The target is coenzyme PQQ synthesis protein D (PqqD) from Microbacteriaceae, and the binder is a 94-residue minibinder.

Target sequence: MRVADGVGIEVDGDVVYAAPLPDGPIMVLQGVAALIWTVSAGLERGDVAGVVAERTGADVASIRADIDAFLREMLERGLLVED

Starting binder, the first template: QKLPRAAELFDFFRENPEFRKLIRELINELYEALGLDPTDHIAFVVLVPDEDGTFAIYFYGGGRFIYVVVPFPDEELFDDDVLEKVREFLRRRQ

Here is the predicted structure of the unmutated complex.
Amino acid sequence: MRVADGVGIEVDGDVVYAAPLPDGPIMVLQGVAALIWTVSAGLERGDVAGVVAERTGADVASIRADIDAFLREMLERGLLVED
Amino acid sequence: QKLPRAAELFDFFRENPEFRKLIRELINELYEALGLDPTDHIAFVVLVPDEDGTFAIYFYGGGRFIYVVVPFPDEELFDDDVLEKVREFLRRRQ
């Protein structure tokens, strides 16, 4: 997965701002959402939950559905794309 | 004043740390009012500039998308009616 072409990214501390340019809505990601966003770069969609679980100490089975829903939202909004 | 397009907003963010701080504080207040901790939950906010110089704020949490309209800048950021709608949505998950 990678950031889609034409998406603007700004990072301010632990907060990620992402928007389709020039007119798109601005996503404000922090905490776990910012972590998932950051981890997703260079991974296939199915691999993201495992890496997030590893970094957070969470059980992957308990978080996979929520991570999959978040990634689906990012794909549907055109913020992320699959290769 | 009306907010610029997303590209102009990012330039404004880089040049105006006070504005970035204000936006972060607004969003942290939203999470606090909802009883959500973004270090424990997958949650995010979508800012959609309105033509009147306000934001429509959309909240995503718990695998669902919730529409919350918060006029910004406004000193009474979280009307009780808006907060109750969000609380009812969250209760439906249980």

Every structure and every effect described here is the output of a structure prediction model judging the interface, and no experiment has confirmed any of it.

What happens if the small alanine in the loop just before the binder's first strand becomes a leucine, A43L? The substitution is disfavored by the calculation, and the template stays as it is. Ala43 only grazes the target's Gln30 and Ala33, and Leu43 does no more, so the added bulk gains nothing there. Elsewhere, binder Arg5 loses its salt bridge with target Asp23, and binder Tyr31 loses its contact with Gln30. Those losses may account for the result, though why they follow from a change at 43 is not clear.

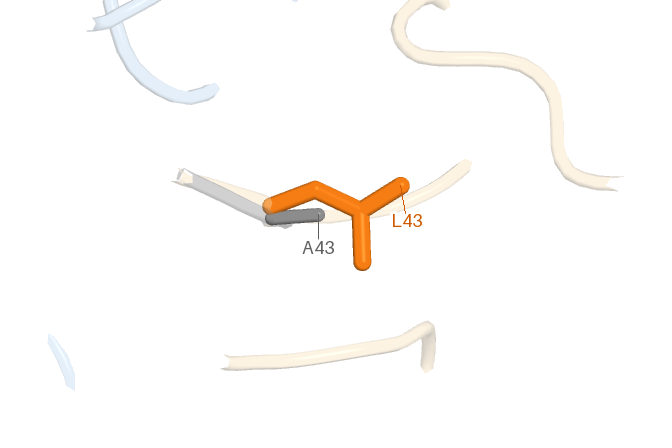
A43L on the binder, with the old side chain in gray and the new one in orange; no target residue, which would be blue, is close enough to be drawn. Each close-up shows one of several predicted models, with close polar atoms joined by dashes; the text goes by what most predictions agree on, which may be fewer bonds.

Next, take two substitutions together: N28D in the binder's second helix and F44T at the start of its first strand. Does the pair help? It underperforms the template in silico, so neither change is kept. Asp28 still hydrogen-bonds to target Gln30, as Asn28 does. Position 44 changes more: Phe44 lies against Met27, Leu29, Phe70, Glu73 and Met74 of the target, while Thr44 keeps only Met27 and adds a hydrogen bond to Glu73. Lost hydrophobic contact is a plausible reason, but the pair doesn't show which substitution is responsible.

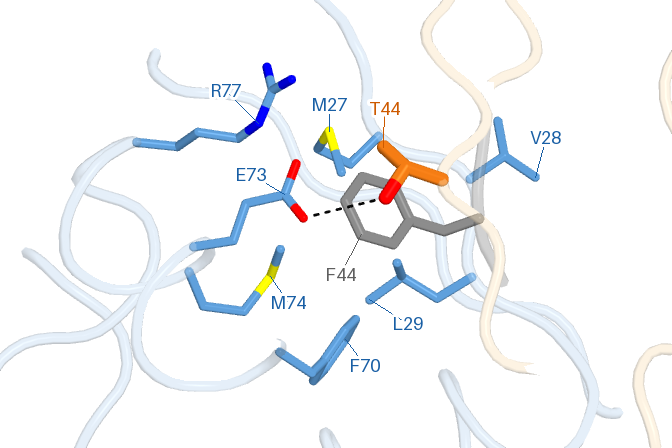
F44T beside the target's Met27, Val28, Leu29, Phe70, Glu73, Met74 and Arg77.

Suppose F44T comes instead with R14K, which swaps one positive charge for another in the first helix. Is that a better partner? The calculation expects this variant to hurt as well, and the template is unchanged. Arg14 forms a salt bridge with target Glu10; Lys14 touches Glu10 without the model showing that bridge. Thr44 again trades most of its hydrophobic neighbors for a hydrogen bond to Glu73. Both changes give something up, and the blame can't be divided between them.

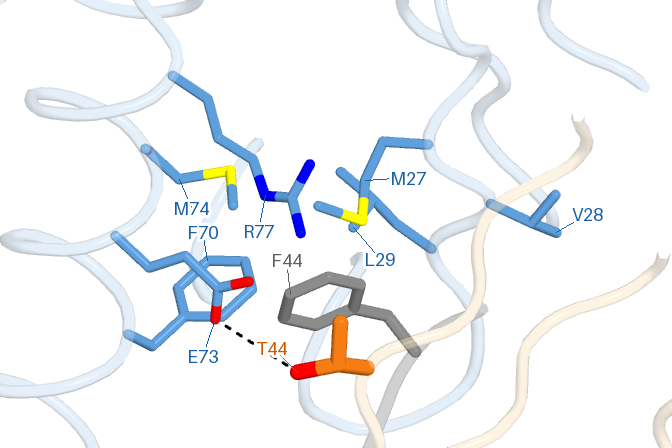
F44T, from the variant that also carries R14K, with Met27, Val28, Leu29, Phe70, Glu73, Met74 and Arg77 of the target.

Now combine the two loop-and-strand neighbors, A43L and F44T. What does the model make of them side by side? The combination is predicted to be severely damaging, and it is dropped. The model no longer settles on a dependable placement for the binder, so there are no new contacts to interpret. In the template, Ala43 contributes little and Phe44 a broad hydrophobic contact, but that alone doesn't explain so large a fall.

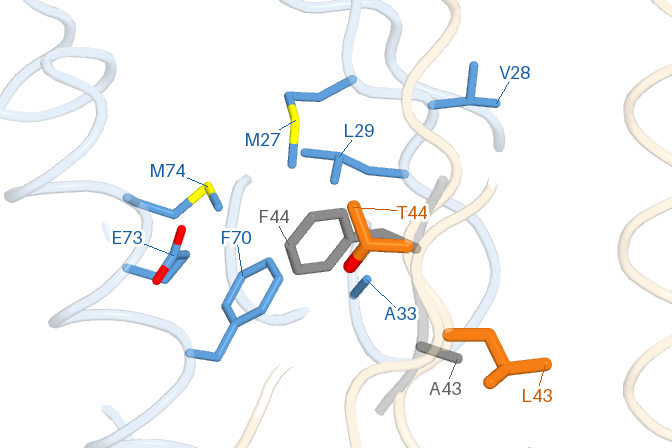
F44T and A43L together, near the target's Met27, Val28, Leu29, Ala33, Phe70, Glu73 and Met74.

How much does a large aromatic matter in the first helix? Try F10V. The modelled interaction gets weaker, and Phe10 stays in the template. Phe10 rests against Gly8, Ile9, Glu10, Tyr17, Ala18, Ala19 and Leu21 of the target. Val10 makes only slight contact with five of these and loses Tyr17 and Ala18. Valine is still hydrophobic, so the likely problem is size: it is too small to cover the same surface.

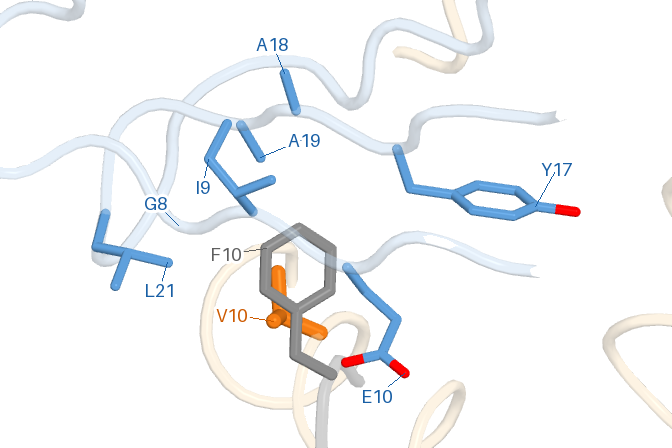
F10V among the target's Gly8, Ile9, Glu10, Tyr17, Ala18, Ala19 and Leu21.

The same exchange can be made one helical turn further on, with F13V. Should the answer be the same? Here the substitution is favored by the calculation, and Val13 enters the template. Phe13 touches only target Tyr17, and Val13 keeps that contact. Binder Arg20 now reaches Tyr17 too, Ala6 meets Asp23 and Val45 meets Val28. There are costs, including the Arg5 salt bridge with Asp23 and a backbone hydrogen bond between Ala6 and Pro22. One inference is that a smaller side chain lets its neighbors settle closer.

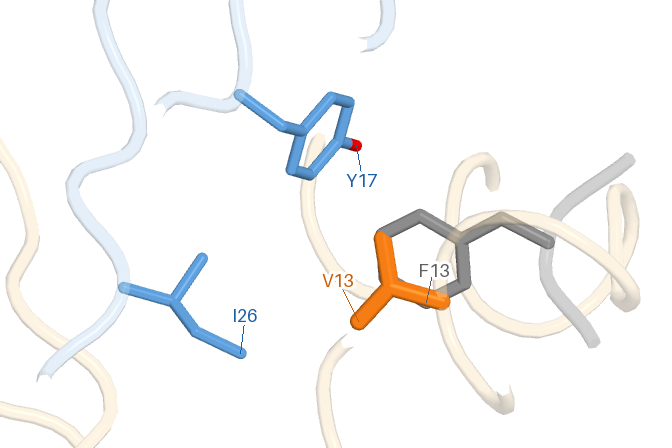
F13V next to the target's Tyr17 and Ile26.

Can one flexible hydrophobic side chain stand in for another at position 9, also in the first helix? The variant is L9M. It is predicted to be tolerated, with no real change either way, and the template keeps leucine. Both Leu9 and Met9 lie against target Ile26. The two side chains are similar in size and both nonpolar, which probably explains the tie.

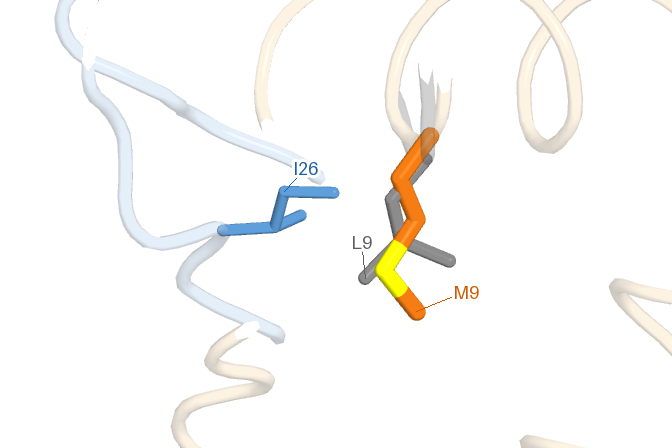
L9M facing the target's Ile26.

What if a charge goes into the second helix, I23D, while the first strand takes a subtler change, L47I? This variant falls far behind the template in silico, and both substitutions are discarded. In the template, Ile23 meets target Val28, while Leu47 touches Ile26 and Val28 and pairs with Ile26 through a backbone hydrogen bond. The variant has no dependable pose. A negative charge against valine is the more obvious suspect, but the pair doesn't isolate it.

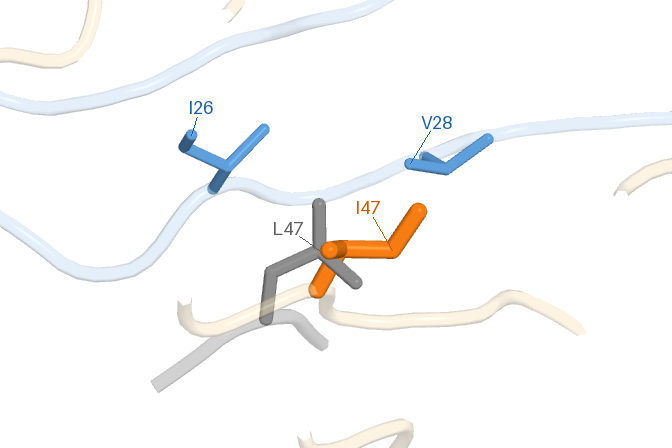
L47I, from the variant that also carries I23D, with the target's Ile26 and Val28.

Does position 23 tolerate a residue that is uncharged but rigid, as in I23P? On its own, this substitution is predicted to be heavily damaging, and isoleucine remains. The contact with Val28 can't be followed, because the placement is again unreliable. Proline lacks the backbone hydrogen that helices use for their internal hydrogen bonds, so a disturbed helix is a reasonable inference.

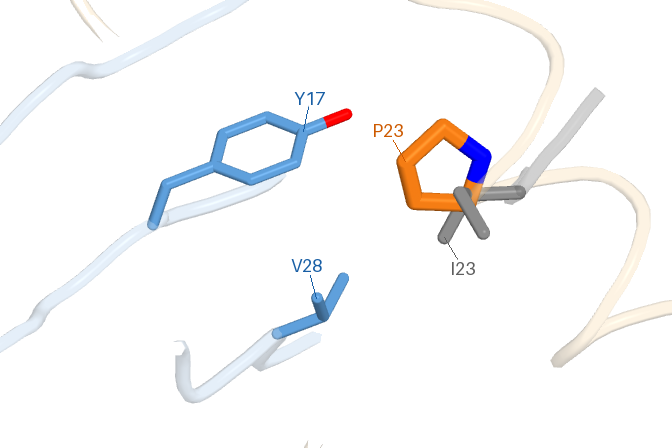
I23P near the target's Tyr17 and Val28.

Return to position 44 with a still larger aromatic, F44W, joined by P38S in the loop before the strand. Does more surface bring more? The calculation sees no meaningful difference, and the template stands. Ser38 keeps the backbone hydrogen bond that Pro38 makes with target Val32. Trp44 keeps Phe44's contacts with Met27, Leu29 and Phe70 and adds Glu73. Keeping the main contacts fits a neutral result, although two small opposing effects could also cancel.

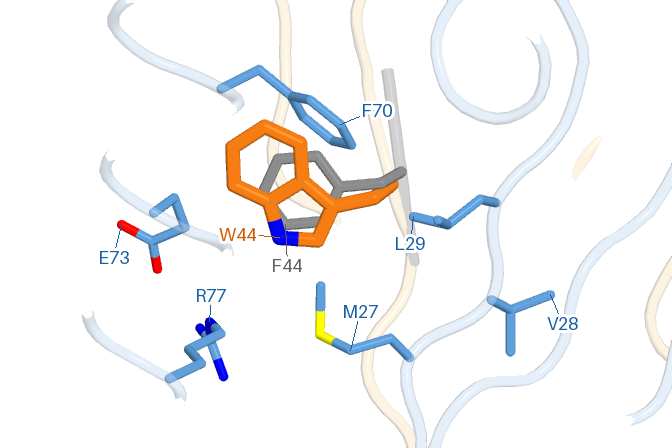
F44W, from the variant that also carries P38S, with the target's Met27, Val28, Leu29, Phe70, Glu73 and Arg77.

What follows if two leucines that both touch target Ile26 become positively charged, L9K and L47R? The modelled interaction gets much weaker, and neither is retained. Lys9 only skims Ile26, and Arg47 leans on Pro25 instead of Ile26 and Val28, losing its backbone pairing with Ile26. The whole binder shifts, and contacts from Ala7, Ile27 and Asn28 disappear. Charged side chains suit a greasy patch poorly, though the share belonging to each is unknown.

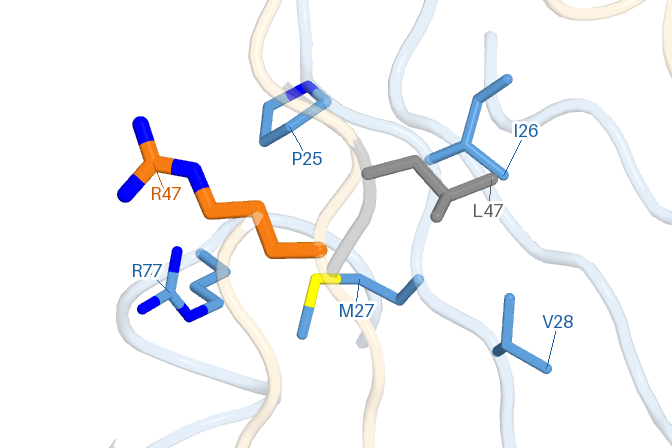
L47R, from the variant that also carries L9K, with the target's Pro25, Ile26, Met27, Val28 and Arg77.

Position 47 can also be tested by itself with a large aromatic, L47Y. Is there room? The substitution is strongly disfavored by the calculation, and Leu47 stays. Its contacts with Ile26 and Val28, and its backbone hydrogen bond with Ile26, have no reliable counterpart in the variant. Tyrosine is bulkier than leucine and carries a polar hydroxyl, and either feature may be what the site resists.

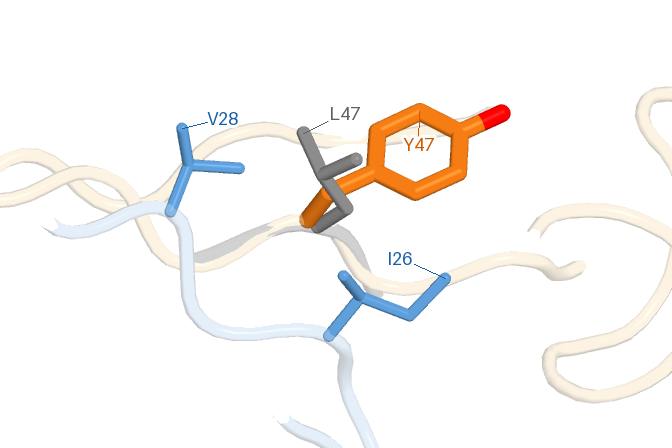
L47Y near the target's Ile26 and Val28.

F44T now comes back on the template that carries Val13, paired with A6P near the start of the first helix. Does the new setting matter? This variant outperforms the template in silico, so Pro6 and Thr44 are both carried forward. Pro6 makes only light contact with Pro22 and Asp23, where Ala6 meets Asp23 more fully. Thr44 gives up Leu29 and Phe70, keeps Met27, and gains both contact and a hydrogen bond with Glu73. That bond also appears in weaker variants, so it can't be the whole explanation, and the pair doesn't show which substitution helps.

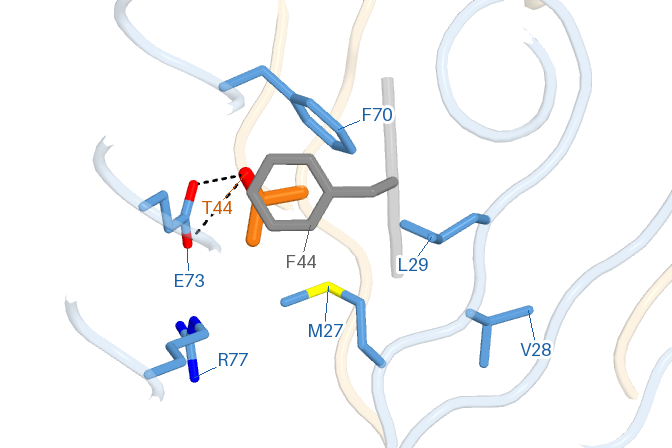
F44T, from the variant that also carries A6P, with the target's Met27, Val28, Leu29, Phe70, Glu73 and Arg77.

What about the second strand, with T54S and Y58Q together? The variant scores level with the template, which is left alone. None of the four side chains involved, old or new, has a steady contact with the target. With nothing at the interface altered, a flat result is unsurprising.

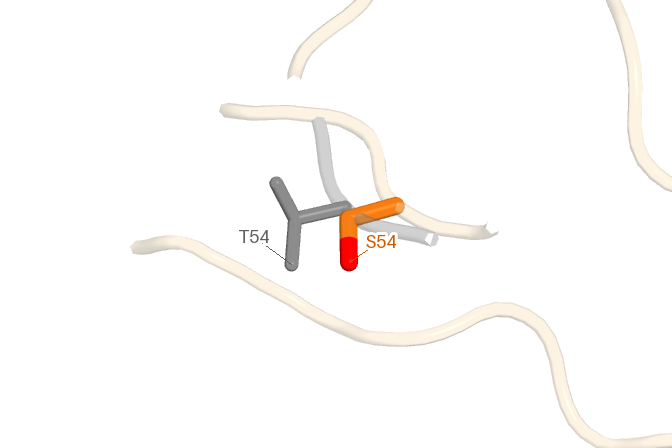
T54S, from the variant that also carries Y58Q; no target residue is close enough to be drawn.

Does A43L fare differently now that its neighbor is Thr44? It is still expected to hurt, and Ala43 remains. Neither side chain touches the target steadily. Binder Tyr60 gains hydrogen bonds to Glu73 and Arg77, but Tyr31 loses Gln30 and Thr44 loses its packing contact with Glu73. New hydrogen bonds evidently don't guarantee a better prediction, and the contacts don't settle why this one is worse.

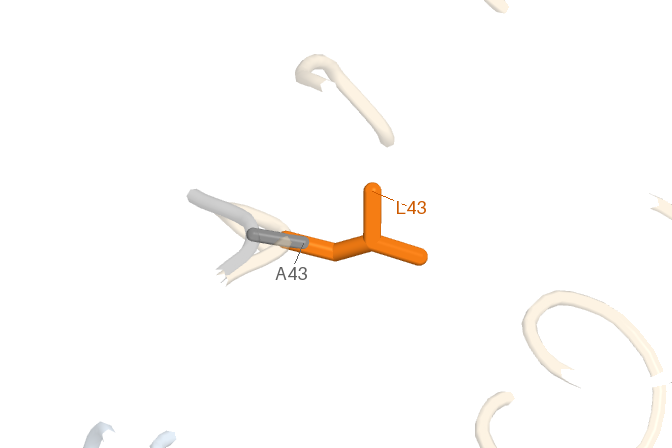
A43L on the template with Thr44; no target residue is close enough to be drawn.

Consider Y31D in the second helix along with L47A in the first strand: an aromatic becomes an acid, and a leucine is cut short. Can the interface absorb both? The pair is predicted to be very damaging, and the template keeps its tyrosine and leucine. Tyr31's contact with Gln30 vanishes, as do Leu47's contact with Val28 and its backbone bond with Ile26. The binder moves to a different pose. Lost hydrophobic surface is a likely contributor, but the two effects can't be separated.

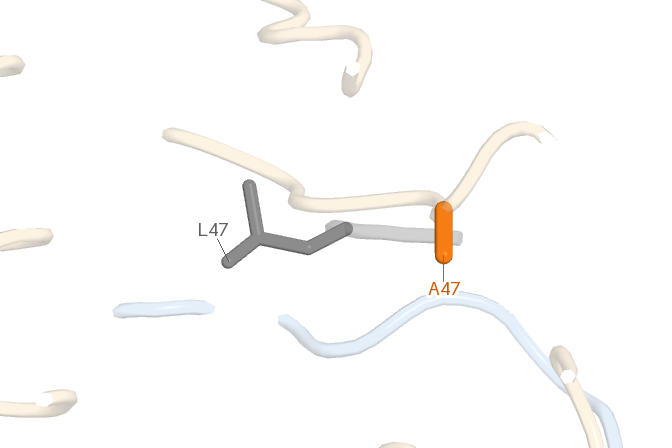
L47A, from the variant that also carries Y31D, with the old binder laid onto the new pose; no target residue is close enough to be drawn.

Will a slightly larger hydrophobic residue in the third strand, V70I, register at all? The calculation rates it on a par with the template, and valine stays. Neither residue steadily touches the target, and the two are chemically alike, so little change is to be expected.

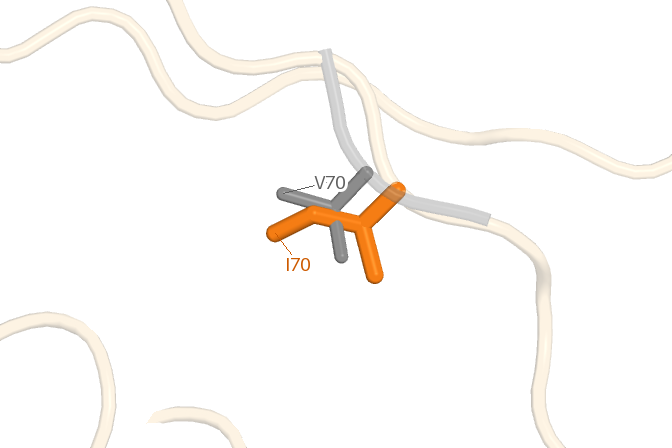
V70I in the binder's third strand; no target residue is close enough to be drawn.

And if the first helix takes a bulkier residue, A7L, while the second takes a polar one, I23Q? The variant underperforms by a wide margin, and both substitutions are rejected. In the template, Ala7 lightly touches Pro22 and Asp23, and Ile23 lightly touches Tyr17. The variant has no trustworthy pose. Added bulk and added polarity are both possible causes, and the pair doesn't distinguish them.

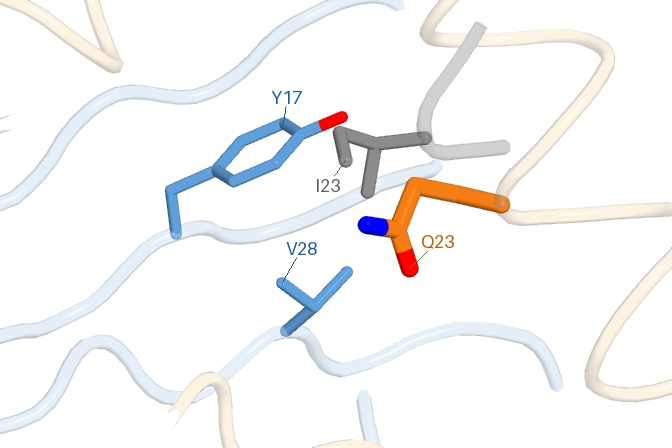
I23Q, from the variant that also carries A7L, with the target's Tyr17 and Val28.

The best design overall is therefore the template carrying A6P, F13V and F44T, which the calculation places far ahead of the starting binder.

Final binder: QKLPRPAELFDFVRENPEFRKLIRELINELYEALGLDPTDHIATVVLVPDEDGTFAIYFYGGGRFIYVVVPFPDEELFDDDVLEKVREFLRRRQ

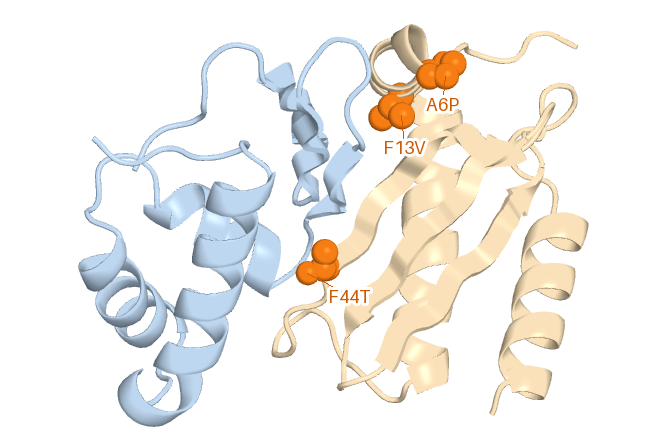
The whole final complex, with the target in pale blue, the binder in pale orange and the side chains that differ from the start shown as orange spheres.

What, then, does this target want from a binder? The predictions favor a hydrophobic core on the first helix: a large aromatic at 10 to cover the surface around Ile9, Tyr17 and Leu21, leucine or methionine at 9 against Ile26, and a compact valine at 13 beside Tyr17.

They also favor a first strand that pairs through its backbone with Ile26 and Val28. Leucine at 47 is the safest choice there: tyrosine alone is heavily penalized, and isoleucine, arginine and alanine all appear in failing pairs. Position 23 seems to need its isoleucine, since proline alone is very costly and aspartate and glutamine fare badly in company.

Around the edge, the target's acidic Asp12 and Asp14 meet binder Arg20 and Arg24 in salt bridges. These arginines are never varied, so their value is inferred from contacts alone. Arg14 lies against Glu10, and its one replacement, lysine, is tried only alongside F44T.

Position 44 depends on its surroundings. Threonine belongs to the best design but also to several weaker variants, while tryptophan, tested with P38S, is neutral. Keep 43 small, because leucine there is disfavored on two different templates. Avoid charge or proline in the hydrophobic center, and expect little from conservative changes on strands that never reach the target.